Student: The target is a NarL/FixJ family DNA-binding response regulator from Hymenobacteraceae: MQLSIAQIIGKQIAVLDVDGLKVYEKLQESYKPHEKIVLSFEGLRHVTSAFLNAALGRFLLSTPQPEEAKSAIELNGIDNRAILNKVNEIYKLALDPKAREIRENARNQELGIHE

The starting antibody Fv is: VH: QVQLVQSGAEVKKPGSSVKVSCKASGGTFNKYASSWVRQAPGQGLEWMGWIIPKDGFVNYAQKFQGRVIITADESSNTAYMELNSLKSEDTAVYYCAKDTDVDDYFGFYSIPMPFNIWGQGTMVTVSS VL: DIVLTQTPLSLPVSLGDQASISCRSSQSVEYGPGIYALHWYLQKPGQSPKLLIYKASNRFSGVPDRFSGSGSGTDFTLKISRVEAEDLGVYFCSQFNHDLVVTFGAGTKLELK

The predicted pose of the binder on its target:
């Protein structure tokens, strides 16, 4: 199964979180345990952490076994180390509840949000 | 709680440039969109552009394309706006503002985020 | 760019009045399904703008519940149920669109009669 990010979002910049949600929905529709999905970054000029979190981060946490879901997704067309670094940060956050808690606390402190 | 502190007021001559700084204290600057907005005396708000420092993404309002340069230095938690070829109509208060999403999923900001944190403003006066 | 038209430009009130401010966009500001990237700010004299309402209808933290936002598509309204002295100032709407551009309305000055 091959999914093109540029085709799903209809543009060459993967900046907006709502465009990430479009990719998330396609991953949900296509995901089957033990079957590979190739997610292609071909044709993208920009990719943000907000986009990647809404697409990949949300997808991994929507599944009961995030490690298995991560292994089912093969990323293609990443030729920029900065994009790869962002993806790896998203994977770390999706797979490590302690890392998520640390990030959440730092963000809430910056924004003055207290719970 | 994050605060944005801007550099001091400046008086400039027509044709020169100005570079205004905006430093975040009490948090990090790098994962949130940062915008620059100006306000001429007695006038409304005019958005100039934004940067996402962590992603290196910059976009400018068409009016300022070619004259404005927005940058960030993550090591100092500081964003910069440089406006070139100054004219008298560039006399304004220049604000930096963070674009944050209070509904963020997994603690990442969502774009667009509302401008919920503003600097104190920097008065730039362009006169001969 | 999307043009935001605020009406009225000046709104004289007495304290305790209800106030209503309109913001109309030249194109839809629907950011996602049912999500409008339209925000409201108050700027008091000599101060930076402050966020009141985000995404059309959500009050920002610490904003009194006498403020409410509504609307969809191209037509949005900010209401103040009982105007207080601290509410006086200039109100701006803003939008963010898929072209990654922010624009502001011209502002509405809420002032005493």
């Amino acid at each position: 199964m091959q999914l093109s990010i540029a085709q799903i979002i209809g543009k060459q910049i993967a900046v907006l979180d709502v465009d990430g949600l479009k990719v998330y929905e396609k991953l949900q529709e296509s995901y089957k345990p033990h079957e590979k999905i190739v997610l292609s970054f071909e044709g993208l000029r920009h990719v943000t952490s907000a986009f990647l979190n809404a697409a990949l981060g949300r997808f991994l946490l929507s599944t009961p076994q995030p490690e298995e879901a991560k292994s089912a997704i093969e990323l293609n067309g990443i030729d920029n180390r900065a994009i790869l670094n962002k993806v790896n940060e998203i994977y770390k956050l999706a797979l490590d509840p302690k890392a998520r808690e640390i990030r959440e606390n730092a963000r809430n402190q910056e924004l003055g949000i207290h719970e | 709680q994050v605060q944005l502190v801007q550099s001091g007021a400046e008086v400039k001559k027509p044709g020169s440039s100005v570079k205004v700084s905006c430093k975040a204290s009490g948090g990090t600057f790098n994962k949130y969109a940062s915008s620059w907005v100006r306000q001429a005396p007695g006038q409304g708000l005019e958005w100039m552009g934004w940067i996402i420092p962590k992603d290196g993404f910059v976009n400018y309002a068409q009016k300022f394309q070619g004259r404005v340069i927005i940058t960030a230095d993550e090591s100092s938690n500081t964003a910069y706006m440089e406006l070139n070829s100054l004219k008298s109509e560039d006399t304004a208060v220049y604000y930096c503002a963070k674009d944050t999403d209070v509904d963020d999923y997994f603690g990442f900001y969502s774009i667009p985020m509302p401008f919920n944190i503003w600097g104190q403003g920097t008065m730039v006066t362009v006169s001969s | 760019d999307i043009v935001l038209t605020q009406t009225p430009l000046s709104l004289p009130v007495s304290l305790g009045d209800q106030a209503s401010i309109s913001c109309r966009s030249s194109q839809s500001v629907e950011y996602g399904p049912g999500i409008y990237a339209l925000h409201w700010y108050l700027q008091k004299p000599g101060q930076s703008p402050k966020l009141l309402i985000y995404k059309a209808s959500n009050r920002f933290s610490g904003v009194p519940d006498r403020f409410s936002g509504s609307g969809s598509g191209t037509d949005f309204t900010l209401k103040i149920s009982r105007v207080e002295a601290e509410d006086l100032g200039v109100y701006f709407c803003s939008q963010f669109n898929h072209d990654l551009v922010v624009t502001f309305g011209a502002g509405t000055k809420l002032e005493l009669k």

How does it sit?

Tutor: All structures and outcomes here are computed, not measured. With each chain numbered sequentially, the light chain covers target Leu16, Asp17 and Val18. Aromatic residues of CDR-H3 lie against target Asn53, Arg58 and Leu61, while heavy-chain Asp55 in CDR-H2 forms a salt bridge with target Lys86. This design is our first reference.

Student: What affinity change is expected from heavy-chain threonine 28 to alanine, lysine 54 to glutamine and aspartate 104 to proline?

Tutor: A predicted increase, so this becomes the reference. The first two swaps give up hydrogen bonds to target Glu110 and a salt bridge to Glu89, while heavy-chain Asp103 gains a hydrogen bond to target Asn53. Proline may stiffen CDR-H3, but the contacts hardly explain the gain.

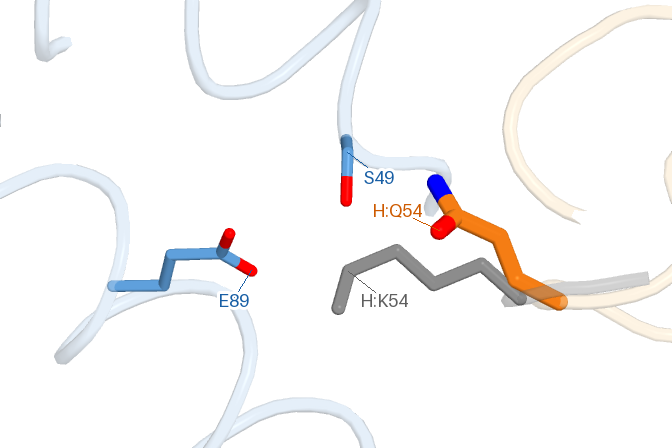
Heavy-chain lysine 54 (gray) to glutamine (orange), with target Ser49 and Glu89 (blue). Only one of the repeated predictions is pictured each time, with dashes for its possible hydrogen bonds; only those that persist from model to model count as bonds in the text.

Student: Is binding poorer with heavy-chain aspartate 55 to threonine, plus light-chain tyrosine 31 to serine and glycine 32 to threonine?

Tutor: Yes, it is predicted poorer. Heavy-chain Thr55 hydrogen-bonds to target His46 but lacks the charge to pair with Lys86. Small light-chain Ser31 loses tyrosine's hydrogen bond to target Asp17. Either loss could matter.

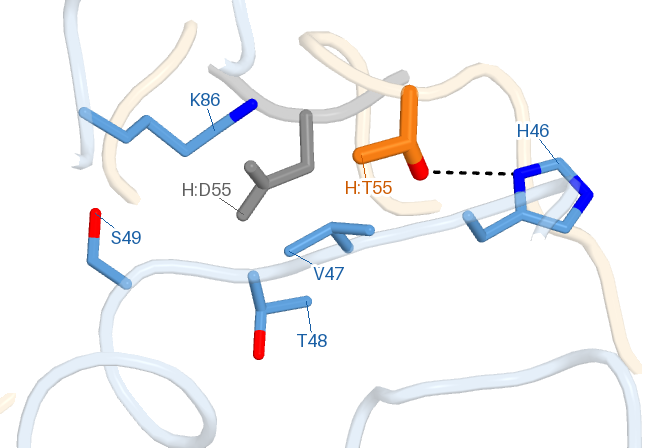
Heavy-chain aspartate 55 to threonine, with target His46 and Lys86.

Student: Do heavy-chain tyrosine 105 to phenylalanine, glycine 107 to aspartate and phenylalanine 108 to tyrosine, with light-chain phenylalanine 96 to valine, bring a gain or a loss?

Tutor: Seemingly a large loss, as modelled. Light-chain Val96 no longer reaches target Leu16, probably uncovering hydrophobic surface, and heavy-chain Phe105 keeps target Arg58 but loses Leu61.

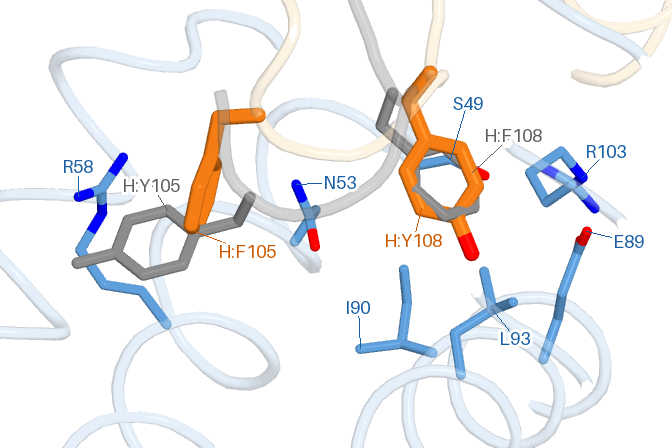
Heavy-chain phenylalanine 108 to tyrosine and tyrosine 105 to phenylalanine, with target Asn53 and Arg58.

Student: How should affinity change with heavy-chain phenylalanine 57 to isoleucine, phenylalanine 106 to methionine and phenylalanine 108 to tyrosine?

Tutor: A decrease is expected. Heavy-chain Ile57 loses target Val15, the methionine covers less than the ring did, and the tyrosine leaves target Ile90 and Leu93. Thinner hydrophobic packing is the likely cost.

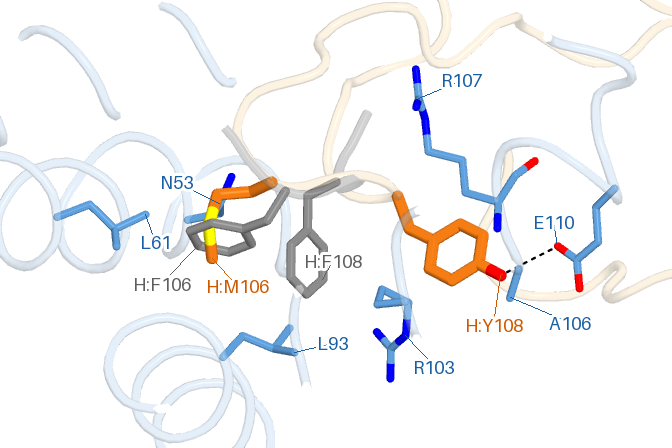
Heavy-chain phenylalanine 106 to methionine and phenylalanine 108 to tyrosine, with target Leu61 and Arg103.

Student: Do heavy-chain glycine 27 to tryptophan and phenylalanine 108 to asparagine, with light-chain tyrosine 31 to phenylalanine, make a poorer binder?

Tutor: Yes, far poorer in the prediction. Small, polar heavy-chain Asn108 holds none of the ring's contacts, and light-chain Phe31 lacks the hydroxyl that bonded to target Asp17. The antibody shifts, and new salt bridges to target Arg103 and Arg107 do not compensate.

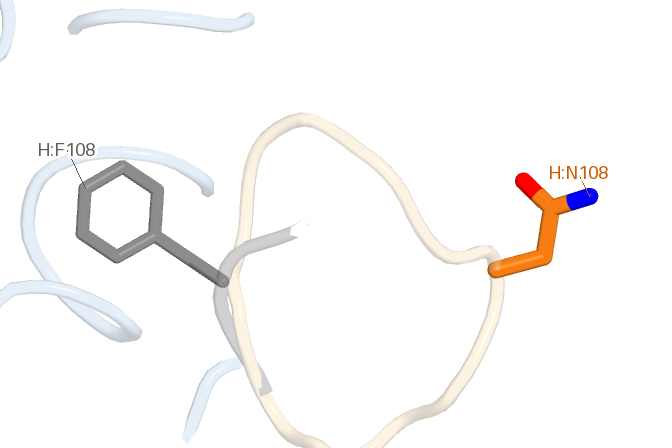
Heavy-chain phenylalanine 108 to asparagine, with the old binder overlaid on the new pose.

Student: Is it a gain or a loss with heavy-chain aspartate 55 to asparagine, glycine 107 to asparagine and isoleucine 117 to proline, plus light-chain leucine 100 to isoleucine?

Tutor: A large predicted loss. The variant cannot be placed reliably, so its contacts are unknown. Neutralizing the partner of target Lys86 is one possible cause.

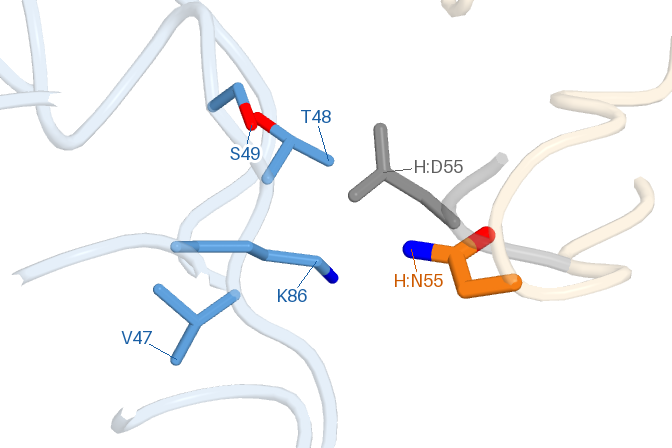
Heavy-chain aspartate 55 to asparagine, overlaid on the reference pose near target Thr48 and Lys86.

Student: What is expected from heavy-chain proline 104 to glycine, tyrosine 109 to isoleucine and proline 114 to asparagine, plus light-chain histidine 98 to threonine?

Tutor: An increase in predicted affinity, and all four swaps join the reference. Light-chain Thr98 in CDR-L3 keeps target Leu16 and adds a backbone hydrogen bond to Lys11. Heavy-chain Asp103 trades target Asn53 for a salt bridge with Arg58, and heavy-chain Phe108 settles against target Gly57 and Arg58. Removing two prolines may let CDR-H3 rearrange, though no single swap can take the credit.

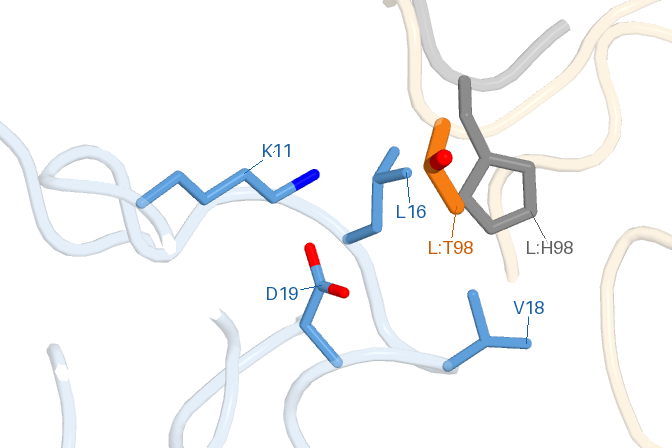
Light-chain histidine 98 to threonine, with target Lys11 and Leu16.

Student: Is binding poorer with heavy-chain tyrosine 32 to arginine and aspartate 55 to asparagine, plus light-chain tyrosine 31 to phenylalanine and phenylalanine 96 to leucine?

Tutor: Yes, it is computed to be far poorer, and no trustworthy placement emerges. The replaced residues held target Leu111, Lys86, Asp17 and Leu16, respectively, so several anchors may weaken together.

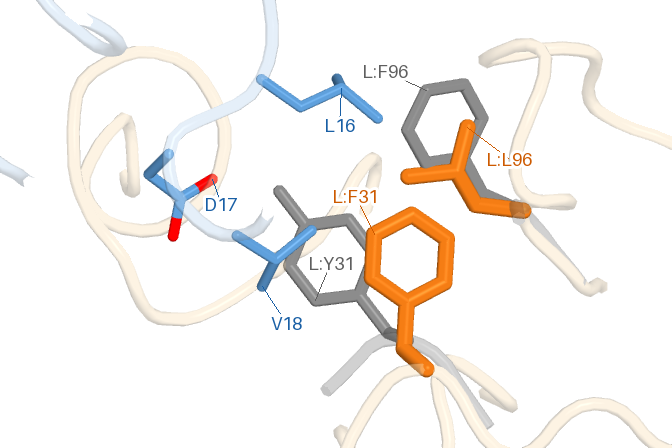
Light-chain tyrosine 31 to phenylalanine and phenylalanine 96 to leucine, overlaid on the reference pose near target Leu16 and Asp17.

Student: Would you call heavy-chain alanine 33 to proline, aspartate 99 to glutamate and phenylalanine 106 to proline a gain or a loss?

Tutor: Seemingly a loss, by prediction. Of the three, only heavy-chain Phe106 had steady contacts, with target Arg58 and Leu61. Proline loses both, although the other swaps could act indirectly.

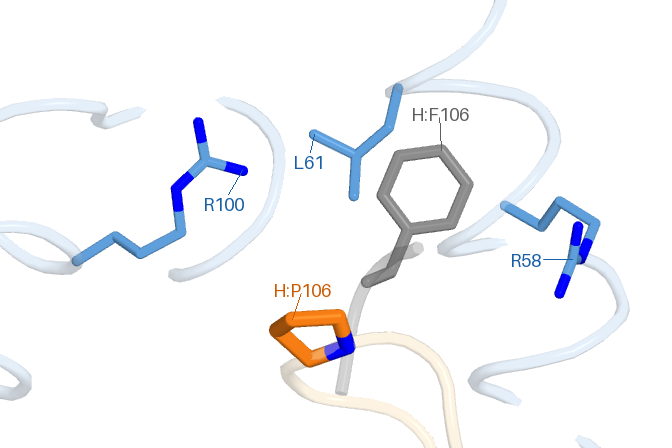
Heavy-chain phenylalanine 106 to proline, with target Arg58 and Leu61.

Student: What happens to affinity with heavy-chain glycine 26 to phenylalanine, phenylalanine 108 to isoleucine and serine 110 to alanine, plus light-chain glycine 32 to glutamate?

Tutor: A large decrease is expected. Heavy-chain Ile108 keeps target Asn53 but loses Gly57, Arg58 and Leu61, suggesting that hydrophobicity cannot replace a flat ring. Alanine also lacks serine's hydroxyl for bonding to target Asp17.

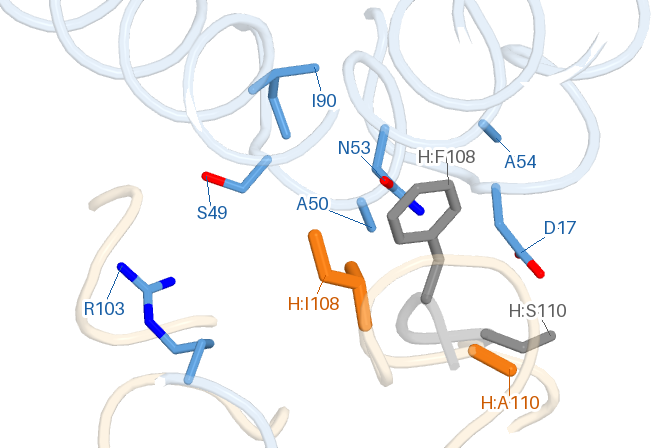
Heavy-chain phenylalanine 108 to isoleucine and serine 110 to alanine, with target Asp17 and Asn53.

Student: Do heavy-chain aspartate 55 to tyrosine, isoleucine 109 to valine and serine 110 to histidine, with light-chain asparagine 97 to histidine, weaken binding?

Tutor: Yes, greatly, in the model. The antibody's position is too uncertain to read contacts. Bulky rings may fit badly where small polar groups met target Lys86 and Asp17.

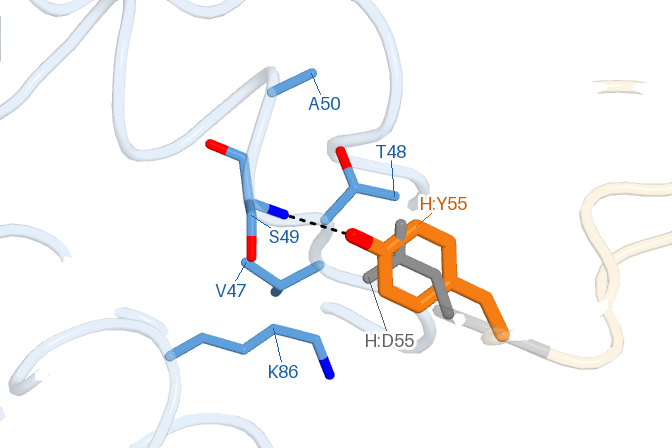
Heavy-chain aspartate 55 to tyrosine, with target Ser49 and Lys86.

Student: Does binding gain or lose from heavy-chain glycine 26 to phenylalanine, glycine 56 to glutamate, phenylalanine 57 to arginine and glycine 107 to alanine?

Tutor: It is predicted to lose heavily. Heavy-chain Arg57 keeps target His46 but leaves Val15, plausibly a poor partner for a charge. The antibody moves, losing the salt bridge to target Arg58 and a backbone hydrogen bond to Asp17.

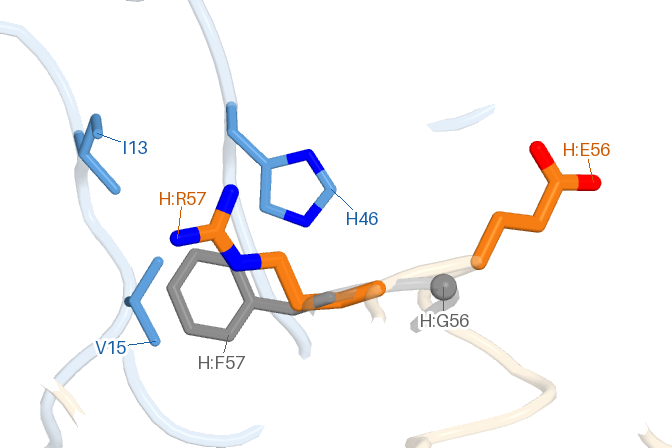
Heavy-chain phenylalanine 57 to arginine and glycine 56 to glutamate, with target Val15 and His46.

Student: What change is expected from heavy-chain threonine 100 to phenylalanine, phenylalanine 106 to valine and isoleucine 111 to tyrosine, plus light-chain glycine 32 to asparagine?

Tutor: A large decrease in computed affinity. Short heavy-chain Val106 only grazes target Leu61, and both it and heavy-chain Phe108 lose target Arg58. The two new rings find no new packing partners, so their bulk apparently adds little.

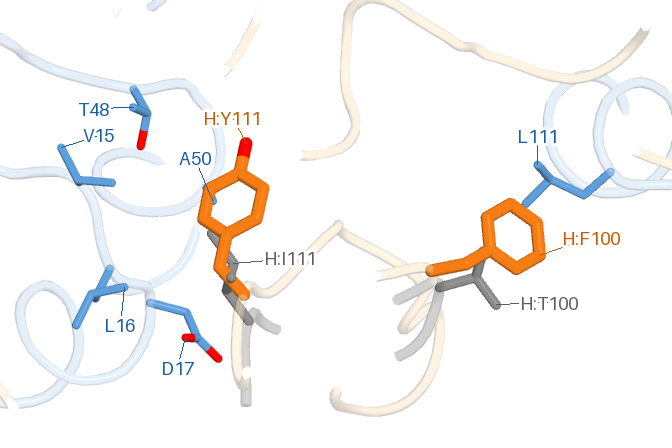
Heavy-chain isoleucine 111 to tyrosine and threonine 100 to phenylalanine, with target Ala50 and Leu111.

Student: Is the binder poorer with heavy-chain valine 102 to leucine and phenylalanine 106 to proline, plus light-chain alanine 37 to leucine?

Tutor: Yes, poorer as modelled. The pose changes in this step, with the proline meeting target Glu104 instead of Arg58 and Leu61. The salt bridge to target Arg58 also goes, suggesting that the ring helps seat the loop.

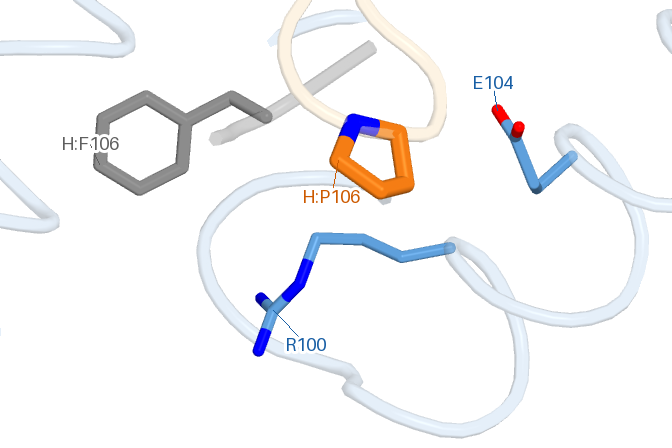
Heavy-chain phenylalanine 106 to proline, with the old binder overlaid on the new pose near target Arg100 and Glu104.

Student: Are heavy-chain glycine 56 to threonine and serine 110 to arginine, with light-chain leucine 100 to tryptophan, a gain or a loss?

Tutor: Seemingly a large loss in predicted binding. Despite its complementary charge, heavy-chain Arg110 merely rests against target Asp17, without serine's hydrogen bond; it may be too long. Tryptophan touches the same residues as leucine did.

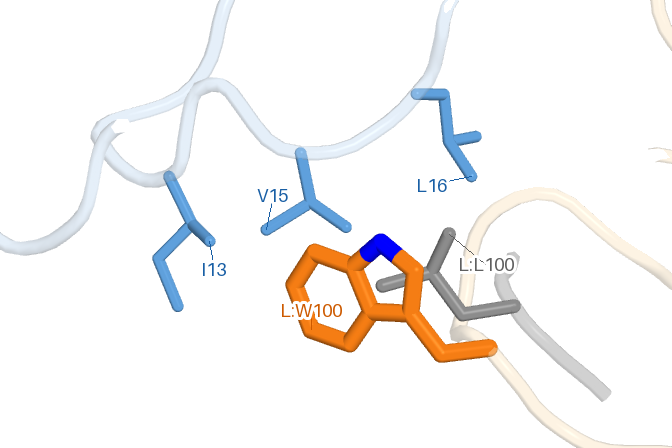
Light-chain leucine 100 to tryptophan, with target Ile13 and Leu16.

Student: How should affinity respond to heavy-chain glycine 26 to arginine, valine 102 to aspartate and glycine 107 to histidine, plus light-chain threonine 98 to tyrosine?

Tutor: A decrease is predicted. The heavy-chain swaps add contacts, including a salt bridge to target Arg107, but light-chain Tyr98 loses the backbone bond to target Lys11 and loosens on Leu16. Those losses may outweigh the additions.

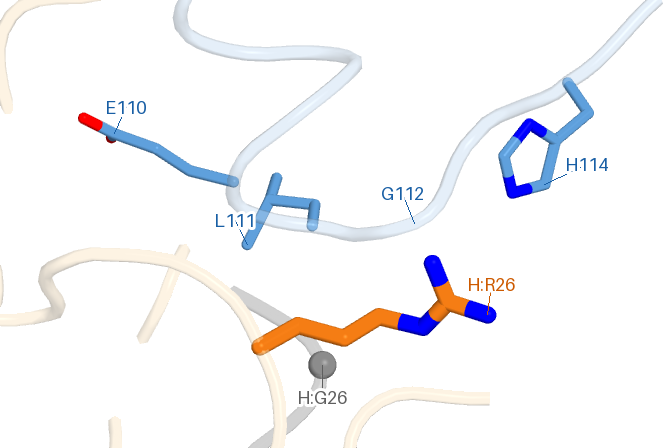
Heavy-chain glycine 26 to arginine, with target Glu110 and Gly112.

Student: Which design comes out best?

Tutor: The reference from the seventh step, predicted to bind far better than the start. It carries heavy-chain Ala28, Gln54, Gly104, Ile109 and Asn114, plus light-chain Thr98, and its modelled interface is moderately confident.

Its sequence is: VH: QVQLVQSGAEVKKPGSSVKVSCKASGGAFNKYASSWVRQAPGQGLEWMGWIIPQDGFVNYAQKFQGRVIITADESSNTAYMELNSLKSEDTAVYYCAKDTDVDGYFGFISIPMNFNIWGQGTMVTVSS VL: DIVLTQTPLSLPVSLGDQASISCRSSQSVEYGPGIYALHWYLQKPGQSPKLLIYKASNRFSGVPDRFSGSGSGTDFTLKISRVEAEDLGVYFCSQFNTDLVVTFGAGTKLELK

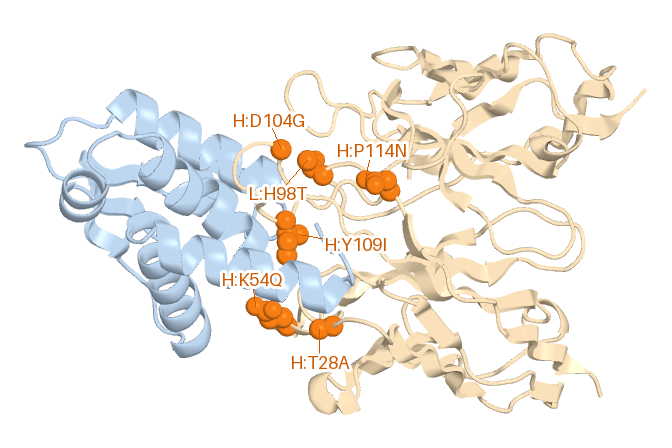
The final complex, with the target pale blue, the binder pale orange and side chains changed from the start as orange spheres.

Student: What does this target want from a binder?

Tutor: The swaps come in groups, so each preference is an inference. On the heavy chain, the predictions favor a short acid, Asp55, facing target Lys86, and a small hydroxyl, Ser110, facing target Asp17. They favor phenylalanines at heavy-chain 106 and 108 against target Arg58 and Leu61, with heavy-chain Asp103 pairing with that arginine and heavy-chain Phe57 over target Val15. Light-chain Tyr31, Phe96, Thr98 and Leu100 surround target Leu16, with the tyrosine hydrogen-bonding to target Asp17.

Designs fare worse in the predictions when they neutralize heavy-chain Asp55, replace those rings or remove the hydroxyls beside target Asp17, even when they add contacts elsewhere.